The target is bis(5'-adenosyl)-triphosphatase, also known as FHIT: MSFRFGQHLIKPSVVFLKTELSFALVNRKPVVPGHVLVCPLRPVERFRDLRPDEVADLFQVTQRVGTVVEKHFHGTSLTFSMQDGPEAGQTVKHVHVHVLPRKAGDFHRNDSIYEKLQKHDKEEEDSPVSWRSEEEMAEEAAALRVYFQ

The starting design is a 67-residue minibinder with two helices: DARERRRLRRLLRRLERLQRRLVKAFTRALDKGDFESEEDEERFFDKAAAILNRVNRAINRVERALR

The two are predicted to dock like this:
Amino acid sequence: MSFRFGQHLIKPSVVFLKTELSFALVNRKPVVPGHVLVCPLRPVERFRDLRPDEVADLFQVTQRVGTVVEKHFHGTSLTFSMQDGPEAGQTVKHVHVHVLPRKAGDFHRNDSIYEKLQKHDKEEEDSPVSWRSEEEMAEEAAALRVYFQ
Amino acid sequence: DARERRRLRRLLRRLERLQRRLVKAFTRALDKGDFESEEDEERFFDKAAAILNRVNRAINRVERALR
């Protein structure tokens, strides 16, 4: 079984939750510890093109994932962000919700995290040296799966 | 130059068609799962991902040239 995120192939080893319509995966370059993604299974580019059942499932999964990563990574707040369309900073043409557990003092200004998210979708420009290994990603995904058993 | 921009647009369409065909074919092969081992499946995945990365980079280069 394989997963698709836009034009990228995603190994099941980095996916920690799958429903009939959505999946959740760990990040190669998390902006904060616990920064994960929730996506519809269908590679739909724009939020407006999701079916109502896909929207409902996406946000139910997002809520479940948020609760888990906040707990697991010892956060006290959550940031949820969706960049829909090129002017909003979408570079992977597949609806996805960023889920970020937050802590007091993690950024001097809360707006700084949105700037980092805009750069996050440009990950193809960065050196691979700064990326997490597949093994590190798989270990994080395995740890998160425990919460959904 | 209008002529050059038309050439680049044609190239972009060809690359995008190739990308779509490759993603479809690789996804079908991985979903079918006719691999002798998990190691063989992983090697296939890695090769498929590398091919797609090259096509994606080519698309990005043409898109930048069209700006």

The site centers on the target's N-terminal stretch, from M1 to P12. R4, H8, L9 and I10 lie in strands, S2, Q7 and K11 lie in loops, and the target's K93, E124 and E134 are nearby. Each round mutates the binder and compares it with the reference, the best design so far. Every structure and outcome here comes from computer prediction, with nothing measured at the bench.

Problem: Round 1 is T27S+L30F+E41K. In the binder's first helix, T27 grazes the target's S2 and L9, and L30 rests against S2. In the second, E41 brushes the target's M1. Does the variant gain or lose predicted affinity?

Solution: It loses predicted affinity, and the starting design remains the reference. The variant has no reliable placement on the target, so contacts cannot tell us which mutation is responsible.

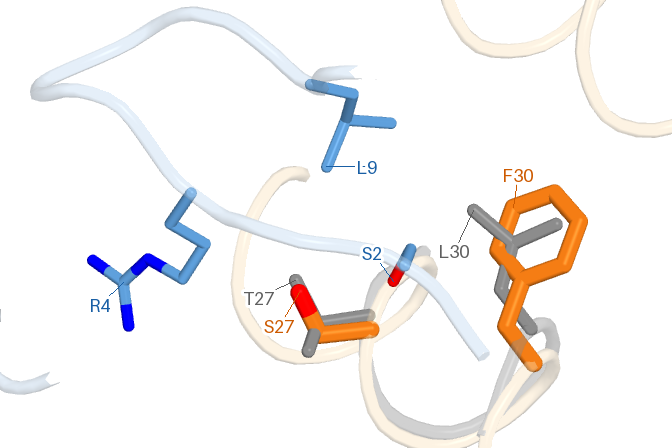
Binder mutations L30F and T27S near the target's S2, R4 and L9, with old side chains in gray, new ones in orange and target residues in blue. Each close-up shows one of several predicted models, with close polar atoms joined by dashes; the description keeps to bonds found in a majority of the models.

Problem: Round 2 tries L30R alone, replacing the leucine that lies against the target's S2. What is it likely to do to binding?

Solution: Likely diminish it sharply. No convincing complex emerges, and the mutation is dropped. Arginine probably fits poorly here because it brings a long, positive side chain near the target's R4 and greasy L9.

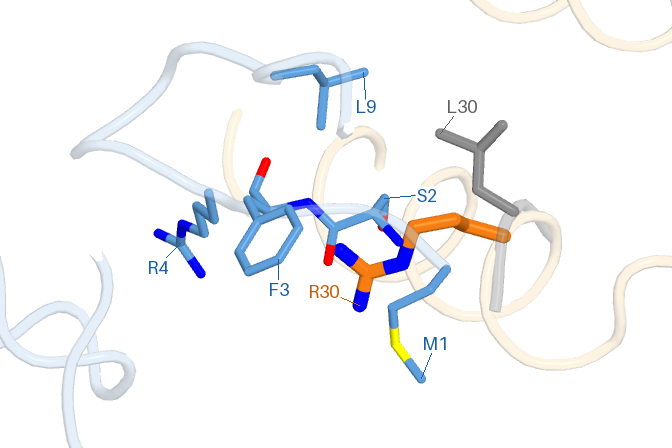
L30R laid onto the earlier design's pose, with the target's M1, S2, F3, R4 and L9.

Problem: Round 3 is E63L, late in the second helix, where the glutamate just reaches the target's K93. Does it improve predicted recognition?

Solution: No, predicted recognition is essentially unaffected, and the reference stays. The leucine finds no lasting partner, which suggests that the faint contact was contributing little.

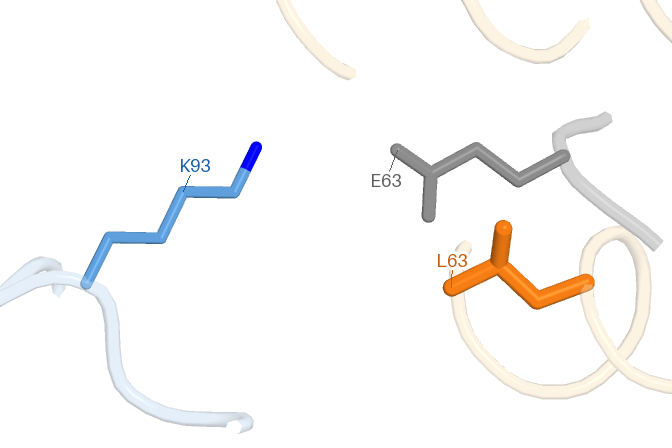
E63L beside the target's K93.

Problem: Round 4 is A48G, at a second-helix alanine that skims the target's L9. Is affinity expected to rise or fall?

Solution: Neither; predicted affinity is about the same, so the reference is unchanged. Glycine still skims L9, and the binder's R57 picks up a contact with the target's E125. The alanine's methyl group appears dispensable.

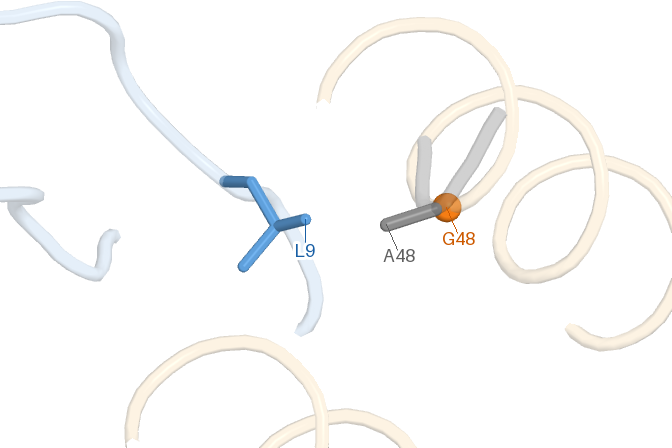
A48G next to the target's L9.

Problem: Round 5 is F45I+N53I+E63A, all in the second helix. F45 lies across the target's L9, I10 and K11, while N53 and E63 lightly touch its H8 and K93. What is the likely effect on binding?

Solution: Predicted binding falls steeply, with no dependable pose, and the set is discarded. F45I is the natural suspect, since a branched isoleucine cannot cover the same surface as a flat ring, but it is not tested alone.

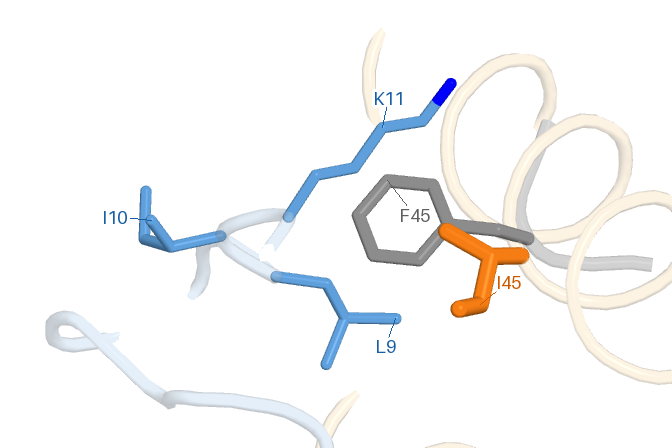
F45I with the target's L9, I10 and K11.

Problem: Round 6 is E42D+F45Y+A49N, along one face of the second helix. E42 forms a salt bridge with the target's K11 but sits near its negative E134. F45 covers the target's L9 through K11, and A49 grazes L9. Does the trio improve predicted recognition?

Solution: Yes, greatly, and this becomes the reference. The shorter D42 keeps the salt bridge without crowding E134, and Y45 preserves the ring's contacts. N49 leans against L9 and hydrogen-bonds to its backbone, a good use for an amide beside an exposed strand. Less repulsion and the new bond could both help, though the credit belongs to the group.

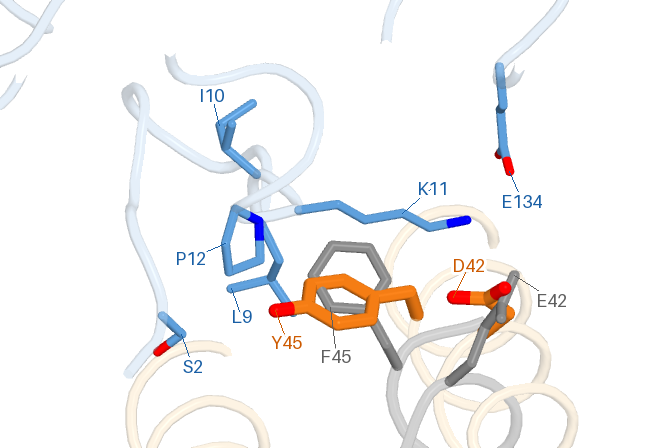
F45Y and E42D with the target's S2, L9, I10, K11, P12 and E134.

Problem: Round 7 is D46N+N49H+N53Q. D46 pairs with the target's K11, close to E134. N49 bonds to the backbone of the target's L9, and N53 brushes its H8. Does predicted affinity go up or down?

Solution: Predicted affinity goes far down, and the reference holds. N46 offers K11 only a hydrogen bond, H49 leaves L9 for K11, and Q53 grazes the target's R28. The binder shifts, gaining some contacts, including a bond from Y45 to the target's I10 backbone. However, its F26, N56 and E63 lose the target's L9, Q7 and K93, respectively. Giving up the salt bridge and the L9 backbone bond together may unseat it.

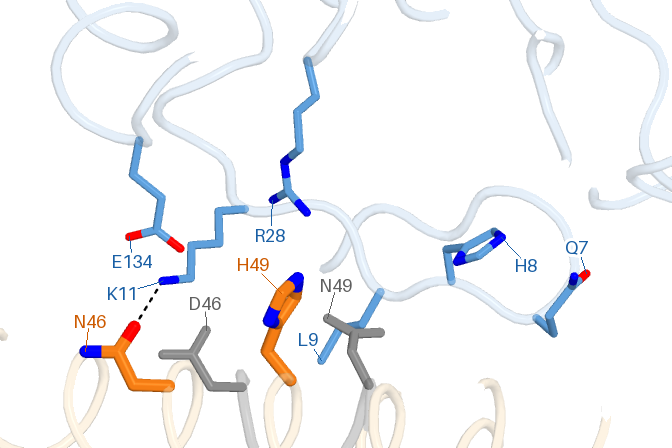
N49H and D46N with the target's Q7, H8, L9, K11, R28 and E134.

Problem: Round 8 is T27L, at the first-helix threonine on the fringe of the target's S2 and L9. What is it likely to do to binding?

Solution: Likely very little, and it is not adopted. Leucine does settle against L9, but the binder's F26, Y45 and L52 already touch that residue, so more coverage may be redundant.

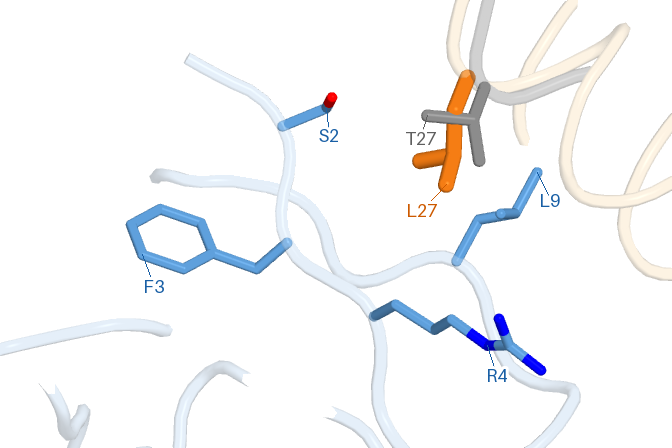
T27L with the target's S2, F3, R4 and L9.

Problem: Round 9 is Y45K+A48R+R64E. Y45 spans the target's L9 through K11, A48 skims L9, and R64 forms a salt bridge with the target's E124. Is recognition predicted to improve?

Solution: No, predicted recognition is much worse, and the reference stands. The variant cannot be placed with any certainty. Plausibly, positive side chains are unwelcome beside the target's L9 and K11, while the charge reversal at 64 could repel E124.

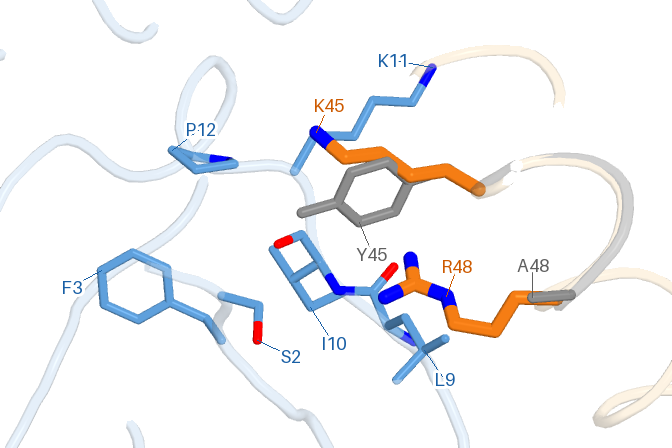
Y45K and A48R laid onto the earlier design's pose, with the target's S2, F3, L9, I10, K11 and P12.

Problem: Round 10 is N53H+E63Q+R64P. N53 brushes the target's H8, and in the current reference E63 and R64 form salt bridges with its K93 and E124. Does the variant gain or lose predicted affinity?

Solution: Neither; predicted affinity is roughly conserved, and nothing is carried forward. H53 and P64 make no persistent contact, and Q63 merely grazes K93. These outlying salt bridges seem to be worth little, and even a proline is tolerated this near the helix's end.

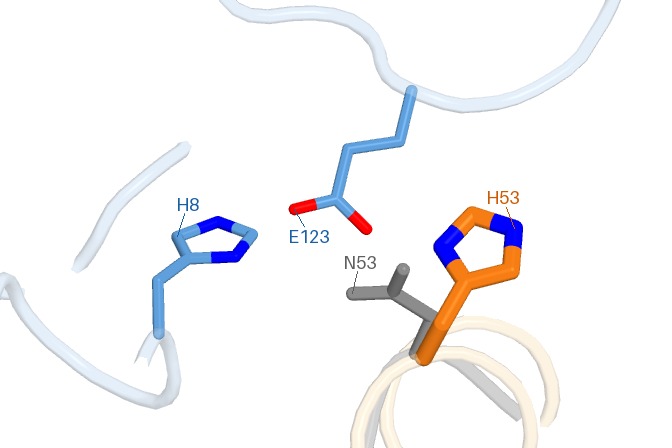
N53H with the target's H8 and E123.

Problem: Round 11 is V23Q+A48W+R67N. V23, in the first helix, sits against the target's R4. A48 skims the target's L9, and the terminal R67 just reaches its P86. How is binding likely to respond?

Solution: It likely weakens a great deal. No trustworthy pose is found, and the reference is retained. Tryptophan may be too bulky for position 48, or glutamine too polar for 23, but this round cannot separate them.

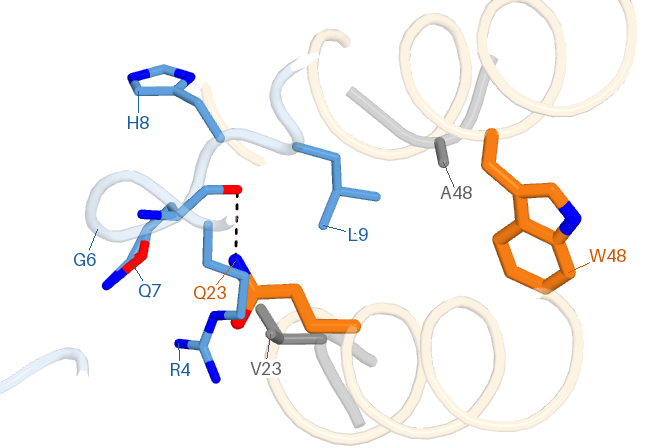
V23Q and A48W with the target's R4, G6, Q7, H8 and L9.

Problem: Round 12 is V23I, which adds one carbon to the side chain resting against the target's R4. Does it confer better predicted recognition?

Solution: Yes, predicted recognition improves, and I23 joins the reference. Its partner is still R4, so the contacts show no obvious cause. Isoleucine may simply fit more snugly along the nonpolar stem of the arginine.

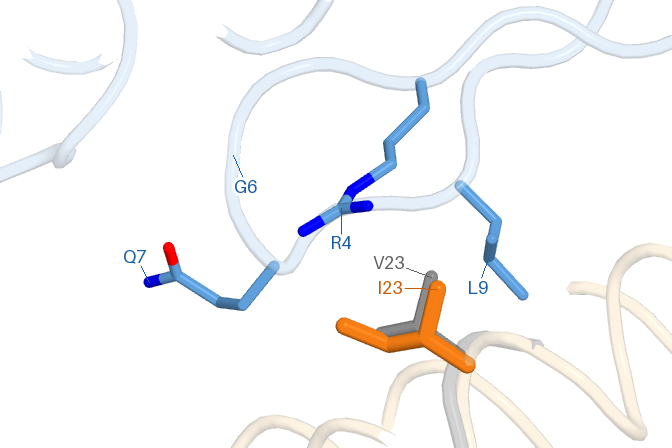
V23I with the target's R4, G6, Q7 and L9.

Problem: Round 13 is T27L+A48S+N53R. All three are marginal contacts: T27 with the target's S2 and L9, A48 with L9, and N53 with H8. Is affinity expected to rise or fall?

Solution: Neither; the prediction is about level, and the reference stays. L27 again lies against L9, S48 skims it, and R53 has no stable partner. Meanwhile, the binder's L30 loses L9 and its D31 loses a bond to the target's S2 backbone, so gains and losses may cancel.

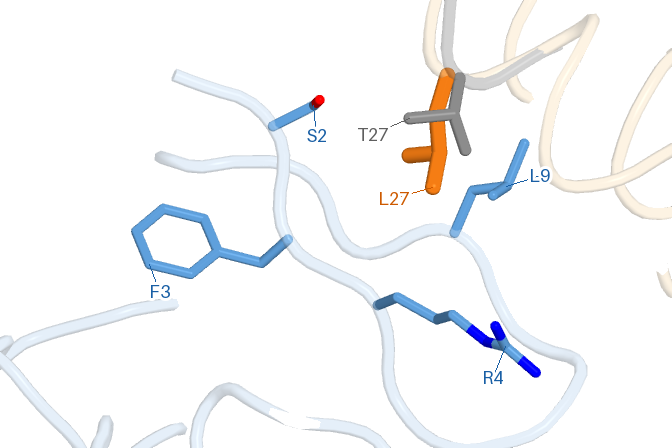
T27L in this variant, with the target's S2, F3, R4 and L9.

Problem: Round 14 is D31E, lengthening a first-helix aspartate that hydrogen-bonds to both the side chain and the backbone of the target's S2. What is it likely to do to binding?

Solution: Likely nothing much, and D31 is kept. Glutamate gives up the bonds and only brushes S2. Hydrogen bonds at a flexible, water-exposed terminus may be worth less than they look.

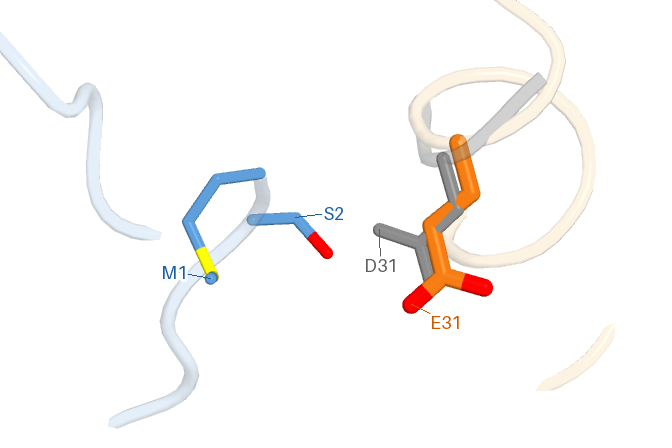
D31E beside the target's M1 and S2.

Problem: Round 15 is D42E+N49A+N53R. D42 pairs with the target's K11, N49 bonds to its L9 backbone, and N53 grazes its H8. Does the combination improve predicted recognition?

Solution: No, it worsens predicted recognition greatly and is set aside. E42 keeps K11 but again approaches the target's E134, A49 loses its hold, and R53 brushes the target's W131. The binder's I23 gains the target's Q7, but L30 loses L9, and Y45 slips off L9 and I10. Since N53R was tolerated in round 13, the reversals at 42 and 49 are the likelier cause, suggesting that Y45 is not enough without them.

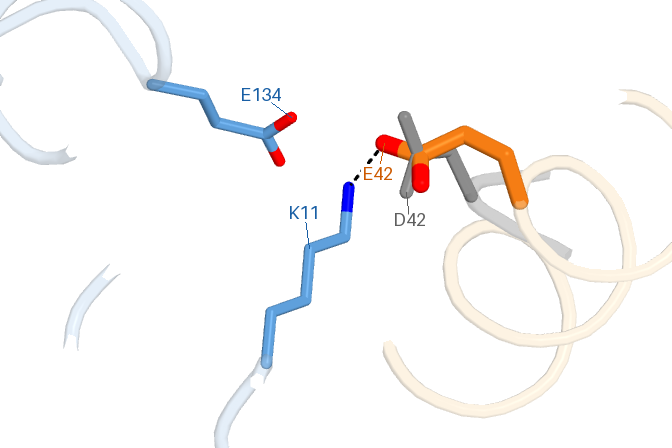
D42E with the target's K11 and E134.

Problem: Round 16 is I23R, replacing the isoleucine that lies along the target's R4. Does the variant gain or lose predicted affinity?

Solution: It loses predicted affinity, so I23 stays. R23 touches both R4 and L9, but puts positive charge beside positive charge. The binder's D31 loses its bonds to the target's S2, and D46 loses its salt bridge to K11. New contacts, including a bond from N53 to the target's H8, do not compensate. Repulsion from R4 is the probable trigger.

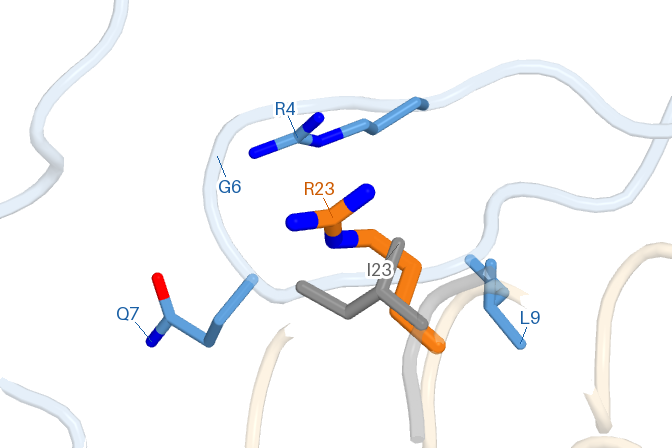
I23R with the target's R4, G6, Q7 and L9.

Problem: Round 17 is D31A+Y45R+R57M. D31 bonds to the target's S2, Y45 covers its L9 through K11, and R57 just reaches its E124. What is the likely effect on binding?

Solution: Likely a large loss, and the reference is unchanged. A31 and M57 make no lasting contact, and the binder's L30 leaves S2. R45 still touches L9 and K11 but misses I10, while the binder's D42 touches K11 without its salt bridge. Losing the ring is a plausible cause, as in rounds 5 and 9, though each had other mutations.

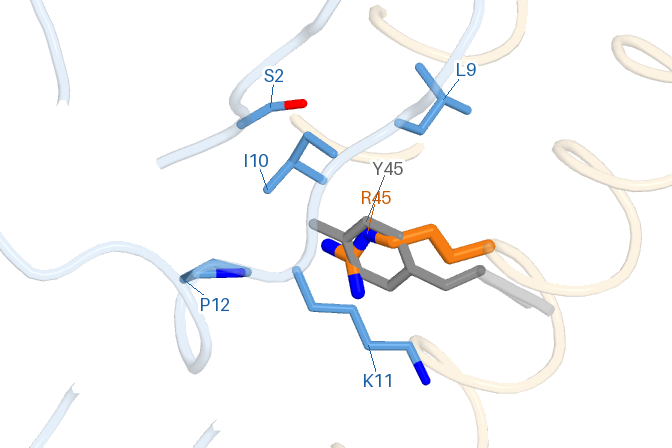
Y45R with the target's S2, L9, I10, K11 and P12.

Problem: Round 18 is I23N+L30F+L52M. I23 rests against the target's R4, L30 against its S2 and L9, and the second helix's L52 against L9. Is recognition predicted to improve?

Solution: No, predicted recognition drops sharply, and the set is rejected. N23 still meets R4, but F30 retains only S2, and M52 merely grazes the target's Q7 and L9. The binder's D31 loses its bond to the S2 side chain, and D46 its salt bridge to K11. Looser packing around L9 and a polar residue at 23 may both contribute.

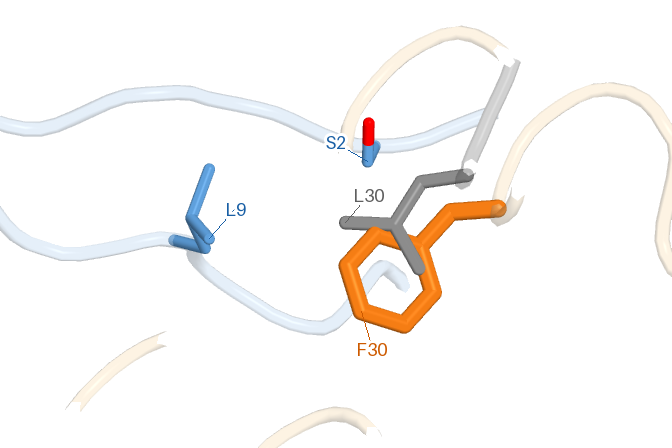
L30F with the target's S2 and L9.

The best design overall is the one from round 12, which carries V23I+E42D+F45Y+A49N. It is predicted to bind far better than the starting design, with a confidently modelled interface: DARERRRLRRLLRRLERLQRRLIKAFTRALDKGDFESEEDEDRFYDKANAILNRVNRAINRVERALR

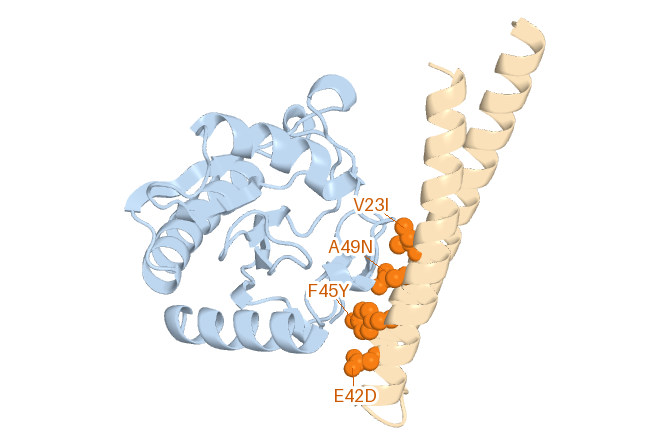
The whole final complex, with the target in pale blue, the binder in pale orange and the side chains that differ from the start as orange spheres.

The predictions favor a binder that surrounds the target's L9 with F26, L30 and L52, and lays an aromatic ring from position 45 across L9, I10 and K11. They favor asparagine at 49 to bond with the L9 backbone, and acids at 42 and 46 to pair with K11, with the shorter aspartate at 42 staying clear of the target's E134. The evidence for these comes mostly from combined mutations. Against the target's R4, position 23 does best with isoleucine, a preference seen in isolation.

The predictions disfavor arginine at binder positions 23 and 30. Every variant with a polar residue at 23, phenylalanine at 30, no ring at 45, no asparagine restored to 49 after it was removed, or a bulky residue at 48 also fares worse than its reference. Positions 27, 31, 53, 63 and 64 tolerate some change without a predicted gain, so the side chains that appear to matter most are those facing the target's R4 and its short stretch from L9 to K11.